# Interface edits to a minibinder against a helix-turn-helix protein

## The target surface

The minibinder covered a largely helical surface on a helix-turn-helix protein from Pseudomonadota. Methionine, valine, alanine, tryptophan and histidine side chains formed a partly nonpolar patch, bordered by glutamates in loops. All structures and binding effects described here were computed, and none was measured.

Target sequence, possibly one domain of the protein: MEITWADRIKALEQRGWSLTEIGRAIGKSPQTVSDIKQGRTKEPGGMAAVQLHHLYATGAKPAGAAA

Starting binder, 94 residues: SLVEEIEREGSEGDVDRYVDEKASVYKKLLTQLFNSSSRKNRRYMRKLISLIIKLVDEETRKLSPRVRERIMRRIRSRLERLVDELVERRAAAQ

In silico complex, binder last:
Amino acid sequence: MEITWADRIKALEQRGWSLTEIGRAIGKSPQTVSDIKQGRTKEPGGMAAVQLHHLYATGAKPAGAAA
Amino acid sequence: SLVEEIEREGSEGDVDRYVDEKASVYKKLLTQLFNSSSRKNRRYMRKLISLIIKLVDEETRKLSPRVRERIMRRIRSRLERLVDELVERRAAAQ
Repeated sequence: MEITWADRIKALEQRGWSLTEIGRAIGKSPQTVSDIKQGRTKEPGGMAAVQLHHLYATGAKPAGAAA
Repeated sequence: SLVEEIEREGSEGDVDRYVDEKASVYKKLLTQLFNSSSRKNRRYMRKLISLIIKLVDEETRKLSPRVRERIMRRIRSRLERLVDELVERRAAAQ
């Protein structure tokens, strides 16, 4: 069973990422990130998908959230 | 020095483990992306591999250039092999 793109975004939010911060990190608007989170868009564009998966898989935390 | 050689030898096991873990993570990603659309061909997938390698390069920036190059080469080879297999499976399914 494959993890969804919405699940990756929710995981980042649990680590303290805002949708705006995720969007900045993957080169997409906060609205696009919200669409993915809500299932309105099933998959980000390819480069954004690599970047989103990278953030998810590495346990990355947003700048300043842990400070 | 002998201490430095011991550190390098100990880091070889860590290198193998790192390569295995990253290859596994990104194989899952590439397989998911490839299967999401028939328009994603070999050229598209190789561009994704190049971006992945850039991210690995940044993550390993504290390691010596020799170790970094070996890591990147090994991960790239595994991911390119996966893409070749995915492309061939799609062609065979026609």

On binder helix 2, V25, Y26, L29 and L33 met the patch around target W5, V50, H53 and H54, while binder Q32 engaged the target's N-terminal segment. Binder S36 and the loop residue K40 held target E43. On binder helix 3, Y44, L48, L51 and L55 followed the target helix from G46 to H54. Each variant was built on and compared with the baseline, the best design up to that point.

## Helices 2 and 3 around target V50

Variant Y44G+L48V+L55I gave a gain in predicted affinity and became the baseline. Glycine removed the hydrogen bond from binder Y44 to the backbone of target G46, and binder V48 only grazed target V50, where leucine had packed against G46 and V50. Binder residue 55 shifted from target H54 to V50 and Q51, while binder L51 gained target G46. Smaller side chains may have let helix 3 settle better, but no edit could be credited alone.

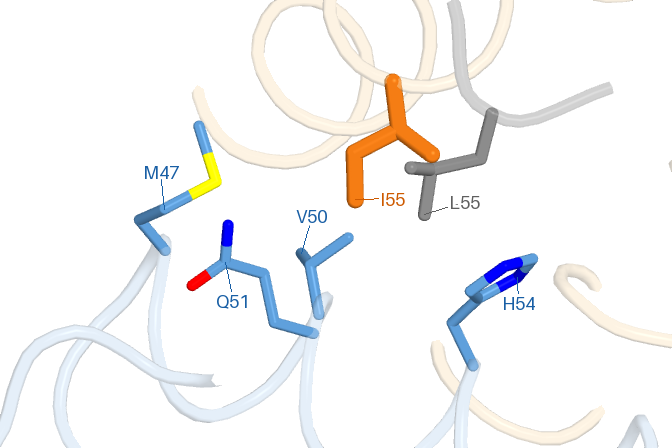
Binder edit L55I beside target M47, V50, Q51 and H54, with the old side chain in gray, the new one in orange and target residues in blue. These views use one predicted model apiece and draw its polar contacts as dashes; the description keeps to bonds found in a majority of the models.

With L29S+Q32S+I55F on the binder, predicted affinity fell far below the baseline. Binder L29 had lain against target W5, V50 and H53, and binder Q32 had packed against target E2 while hydrogen bonding to R8 and the I3 backbone. The variant could not be placed reliably. Serine was probably too short for either role, although the bulkier F55 may also have contributed.

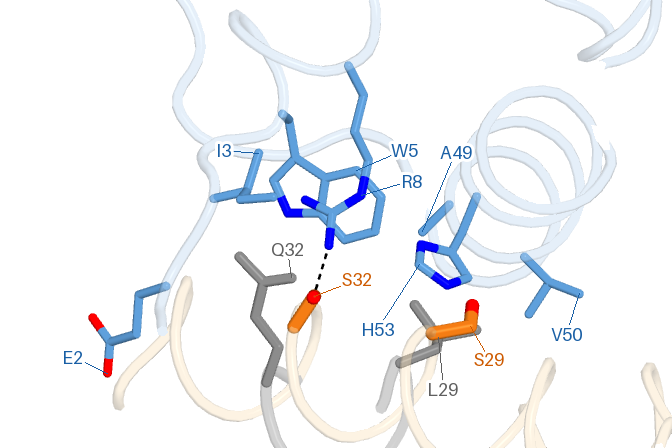
Binder edits Q32S and L29S with target E2, I3, W5, R8, V50 and H53.

Y26Q+L29P+L33M amounted to a large downgrade in predicted binding. It replaced the binder residues that hydrogen bonded to target H54, filled the site beside W5 and packed against E43, respectively. No dependable binding mode emerged. Proline lacks a backbone amide hydrogen and plausibly disrupted helix 2, but its effect was not isolated.

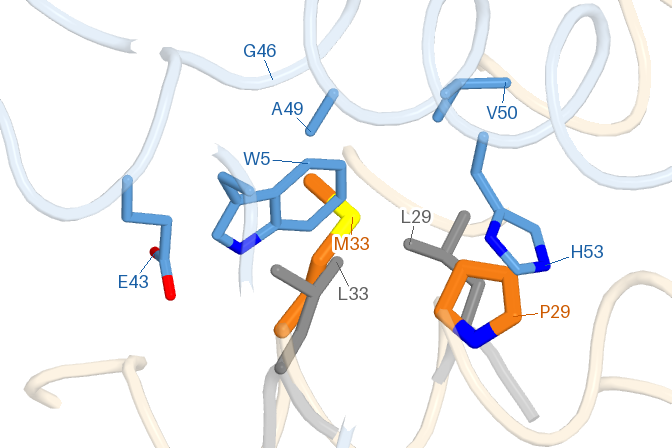
Binder edits L29P and L33M, laid onto the baseline pose, near target W5, E43, V50 and H53.

Once I55M was introduced, the binder was predicted to be neither tighter nor weaker, and the baseline kept I55. Methionine preserved the packing against target V50 and Q51 and also reached H54. The cost of ordering a more flexible side chain may have offset that added contact.

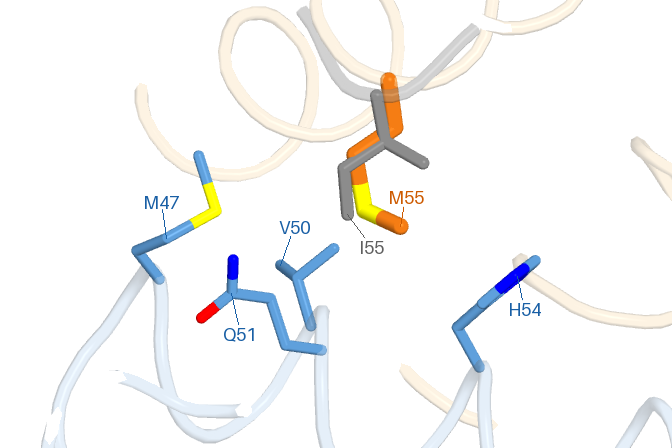
Binder edit I55M beside target M47, V50, Q51 and H54.

When the binder acquired L29V, the modelled complex was far less stable. Valine retained target H53 but no longer reached W5 or V50. Binder V25 also lost its backbone hydrogen bond to target H53 and its contact with A57, and new packing elsewhere did not compensate. Since both side chains are nonpolar, the site appeared to need leucine's length and shape.

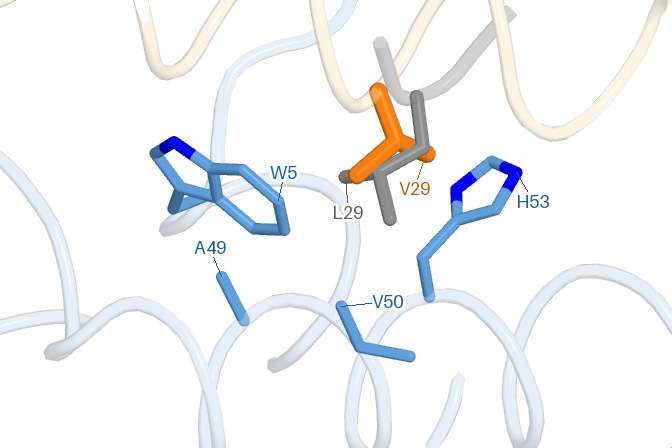
Binder edit L29V among target W5, A49, V50 and H53.

Variant I55D produced a large loss of predicted affinity. Packing against target V50 and Q51 gave way to marginal contact with V50 and H54. A short carboxylate is costly to remove from water and probably suited this partly nonpolar surface poorly.

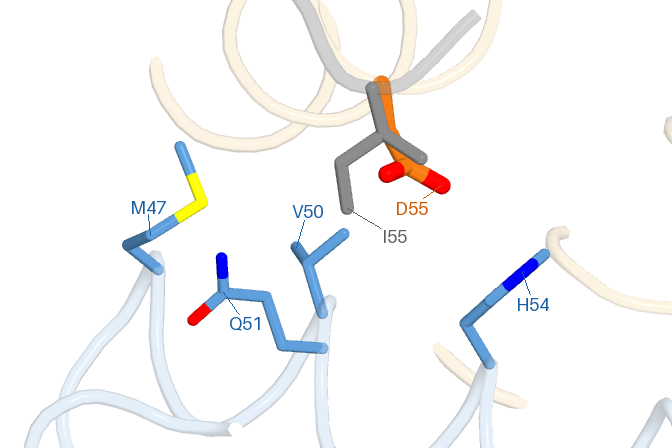
Binder edit I55D facing target M47, V50, Q51 and H54.

## The flanks at target H54, E2 and E43

With V25L+S36Y+I55L on the binder, computed affinity decreased sharply relative to the baseline. Binder L25 kept valine's contacts and added packing against target H53, while binder L55 lay against target Q51 and H54. Binder Y36 leaned on target E2, abandoning serine's hydrogen bond to E43. That glutamate also lost binder L33 and K40, and a new salt bridge from binder R39 may have been an inadequate replacement.

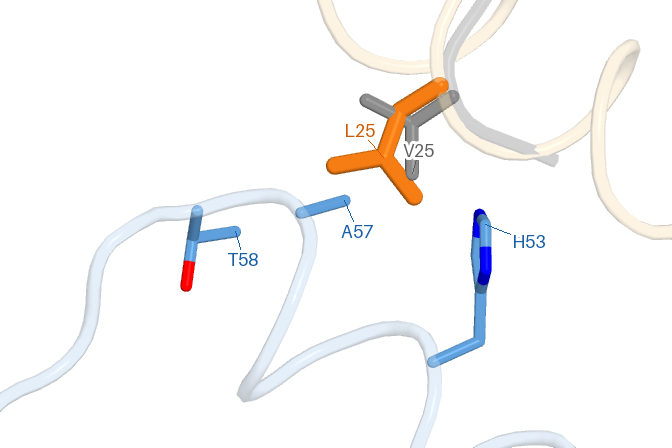
Binder edit V25L beside target H53, A57 and T58.

I55L alone was a neutral edit for predicted binding and was not retained. Leucine only brushed target V50 and Q51, suggesting that isoleucine's closer packing there was dispensable. The preceding loss therefore more likely involved V25L or S36Y.

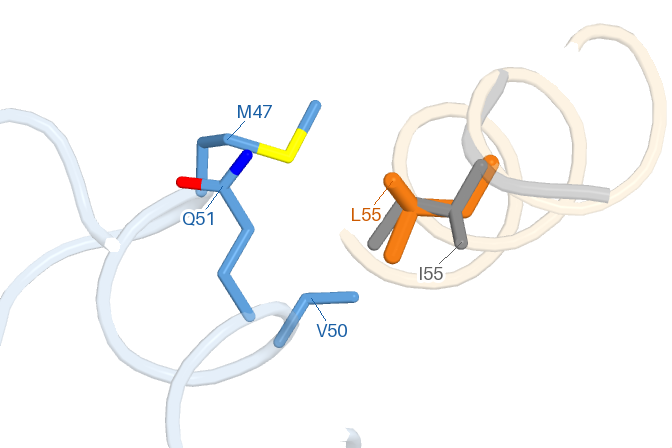
Binder edit I55L near target M47, V50 and Q51.

Once S36Y was introduced by itself, the binder was predicted to be much weaker. Serine had hydrogen bonded to target E43, whereas the tyrosine variant had no well-defined position on the target. Tyrosine also carries a hydroxyl, but its ring probably held that group too far out to substitute.

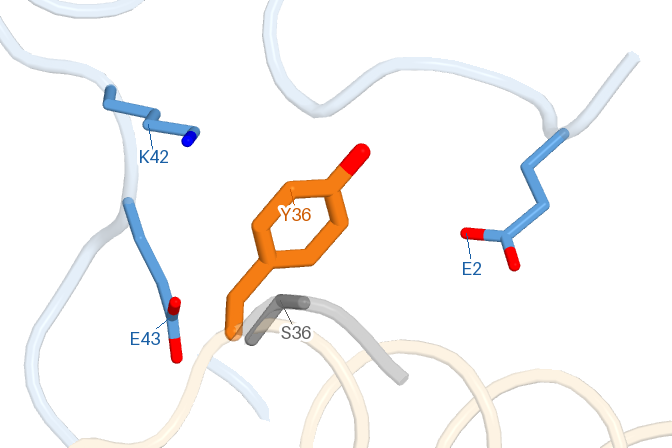
Binder edit S36Y with target E2, K42 and E43.

A binder carrying N35W was expected to form a far less stable complex. Asparagine had only skimmed target E2, and tryptophan found no lasting partner. Although binder Y26 gained packing against target H53, binder Q32, K40 and I55 lost contacts with target E2, E43 and Q51, respectively. Bulk at this edge may have shifted the wider interface.

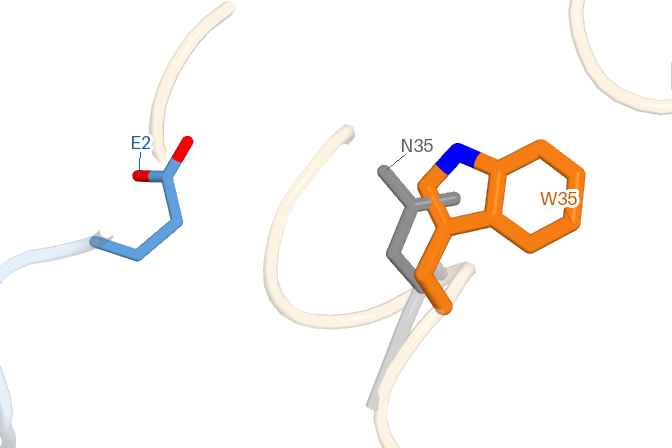
Binder edit N35W beside target E2.

Variant Q32H+L33Y+K54M led to a steep loss of predicted affinity and left the bound arrangement uncertain. Histidine may have failed to reproduce glutamine's hydrogen bonds to target I3 and R8, and tyrosine may have crowded target E43, where leucine had packed. Binder K54 had made only glancing contact with target M47. The effects could not be separated.

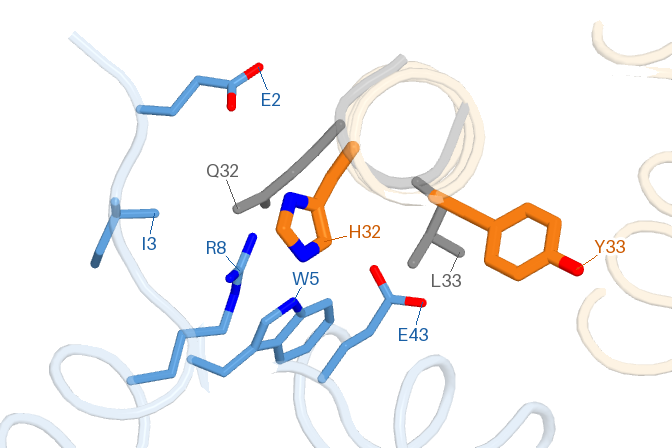
Binder edits Q32H and L33Y, laid onto the baseline pose, with target E2, I3, W5, R8 and E43.

With I55R on the binder, predicted affinity decreased relative to the baseline. Arginine packed against target H54 and hydrogen bonded to it, but gave up V50 and Q51. The penalty was smaller than for aspartate, perhaps because arginine's long aliphatic stem preserved some nonpolar contact.

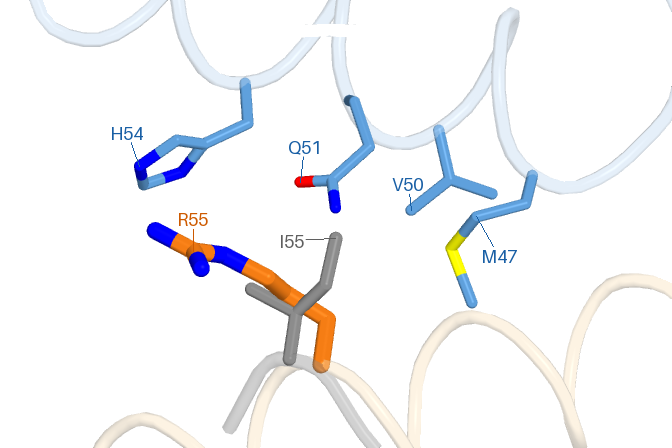
Binder edit I55R next to target M47, V50, Q51 and H54.

Q32A+L33V+I52V represented a major downgrade to modelled binding. All the edits shortened contacting side chains: binder Q32 had met target E2, I3 and R8, binder L33 had met target E43, and binder I52 had met target V50. No reliable complex was obtained, so lost hydrogen bonds and looser packing remained only plausible causes.

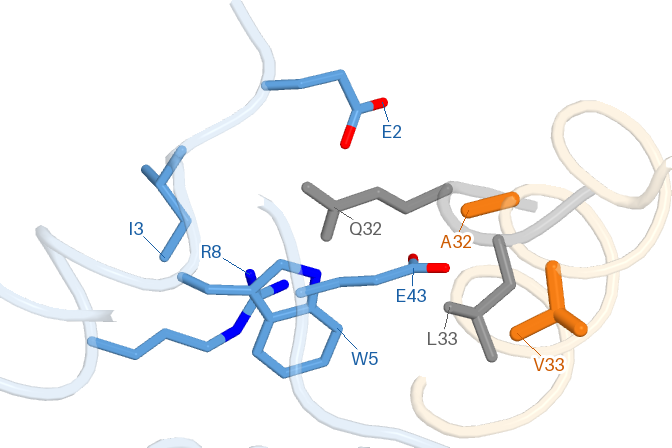
Binder edits Q32A and L33V near target E2, I3, W5, R8 and E43.

Once S36H was in place, the design became a much weaker binder in the prediction. Histidine packed against target E2 and hydrogen bonded to it instead of E43, and the salt bridge from binder K40 to target E43 disappeared. Together with S36Y, this suggested that position 36 needed a small side chain directed at E43.

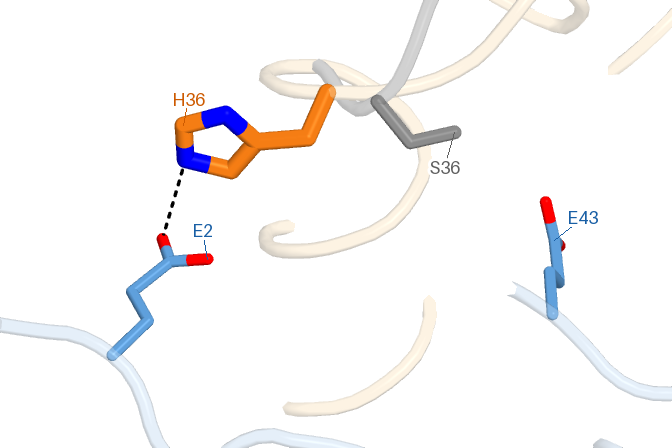
Binder edit S36H with target E2 and E43.

When the binder acquired V25L+Q32E+I55W, the computed complex was far less stable, and its geometry was unresolved. Glutamate matches glutamine in size but lacks its hydrogen bond donor, and it would have put negative charge beside target E2, despite a possible attraction to R8. Added bulk at binder position 25, near target A57, or position 55, near target V50, could also have mattered.

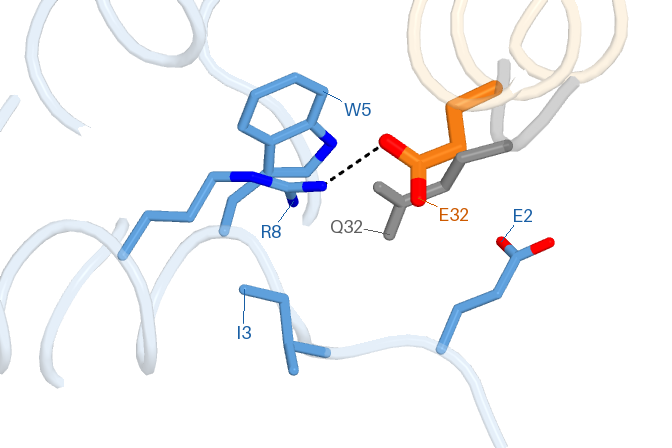
Binder edit Q32E among target E2, I3, W5 and R8.

## Helix 3 and the preceding loop

Variant I52M caused a large loss of predicted affinity. Isoleucine had rested on target V50, and the methionine variant could not be positioned with confidence. The branched shape may have been important, but the contacts did not explain the size of the effect.

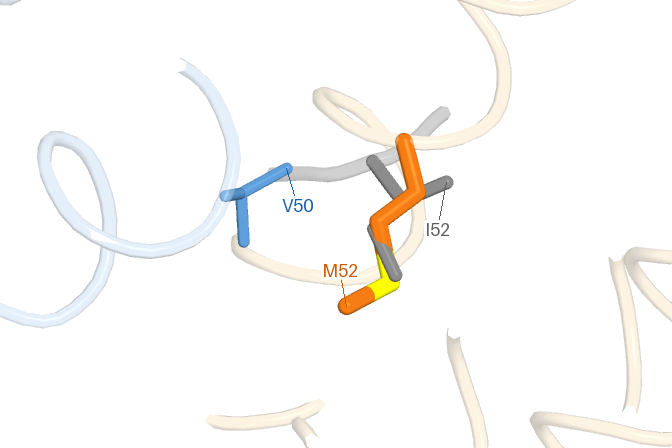
Binder edit I52M beside target V50.

With K40E on the binder, expected affinity dropped far below the baseline, and no trustworthy binding mode remained. The loop lysine had formed a salt bridge with target E43. Reversing its charge presumably turned that attraction into repulsion.

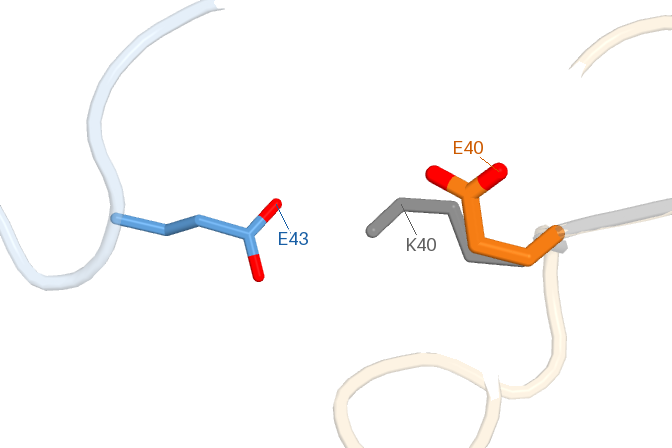
Binder edit K40E, laid onto the baseline pose, near target E43.

## Side chains around target H54

I55V was an upgrade to predicted binding and joined G44 and V48 in the new baseline. Valine packed against target H54 in place of V50 and Q51, and neighbouring binder K54 gained packing against target M47. Removing a methylene while keeping a branched, nonpolar side chain may have let this part of helix 3 sit closer.

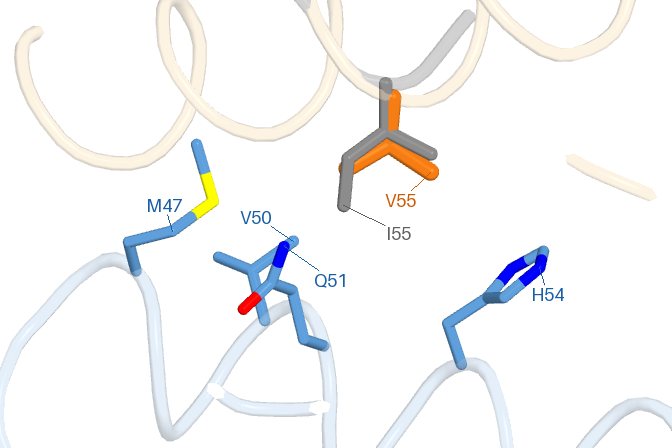
Binder edit I55V with target M47, V50, Q51 and H54.

Once Y26F was added to that baseline, the binder was predicted to be tighter, and the edit was kept. Tyrosine had hydrogen bonded to target H54, whereas phenylalanine packed against V50 and H54. Binder K22 now supplied a hydrogen bond to that histidine. Removing the hydroxyl apparently improved ring packing without leaving the histidine short of a polar partner.

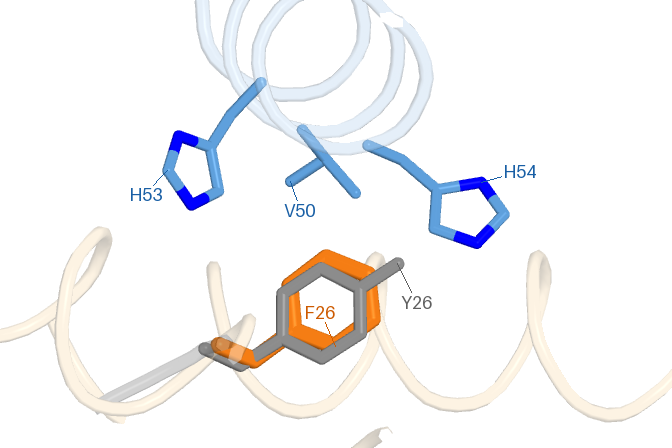
Binder edit Y26F beside target V50, H53 and H54.

## The complete interface

The best design carried Y26F+Y44G+L48V+L55V relative to the start. It was predicted to bind far better than the starting binder, and its interface was modelled with confidence.

Final sequence: SLVEEIEREGSEGDVDRYVDEKASVFKKLLTQLFNSSSRKNRRGMRKVISLIIKVVDEETRKLSPRVRERIMRRIRSRLERLVDELVERRAAAQ

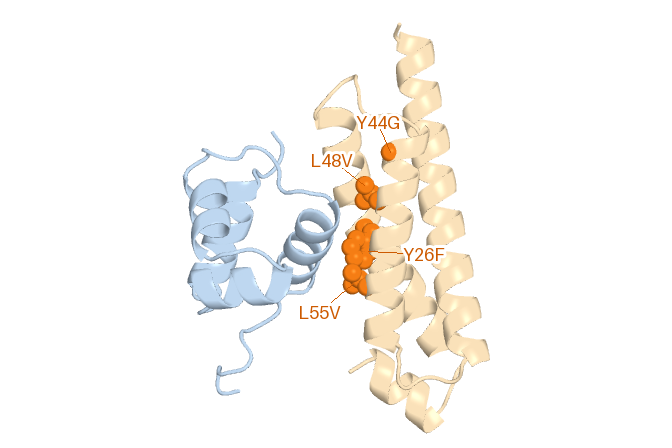
The whole final complex, with the target in pale blue, the binder in pale orange and side chains that differ from the start as orange spheres.

The predictions favored a closely fitted nonpolar centre. On binder helix 2, this meant leucine at 29 against target W5, V50 and H53, phenylalanine at 26 against V50 and H54, and valine at 25 beside A57. On helix 3, binder L51, I52, K54 and V55 covered target G46, M47, V50 and H54. Binder position 55 tolerated leucine, isoleucine and methionine but did best with valine, and small residues at 44 and 48 were supported only as part of a combined change.

Around that centre, the predictions favored specific polar partners on the binder: glutamine at 32 for target R8 and the I3 backbone, and serine at 36 with lysine at 40 for target E43, backed by binder L33. They disfavored shortening binder L29, methionine at 52, charge at 55, large rings at 35 or 36, and an acid at 40. New contacts were not enough in variants that disturbed the existing hold on target E43.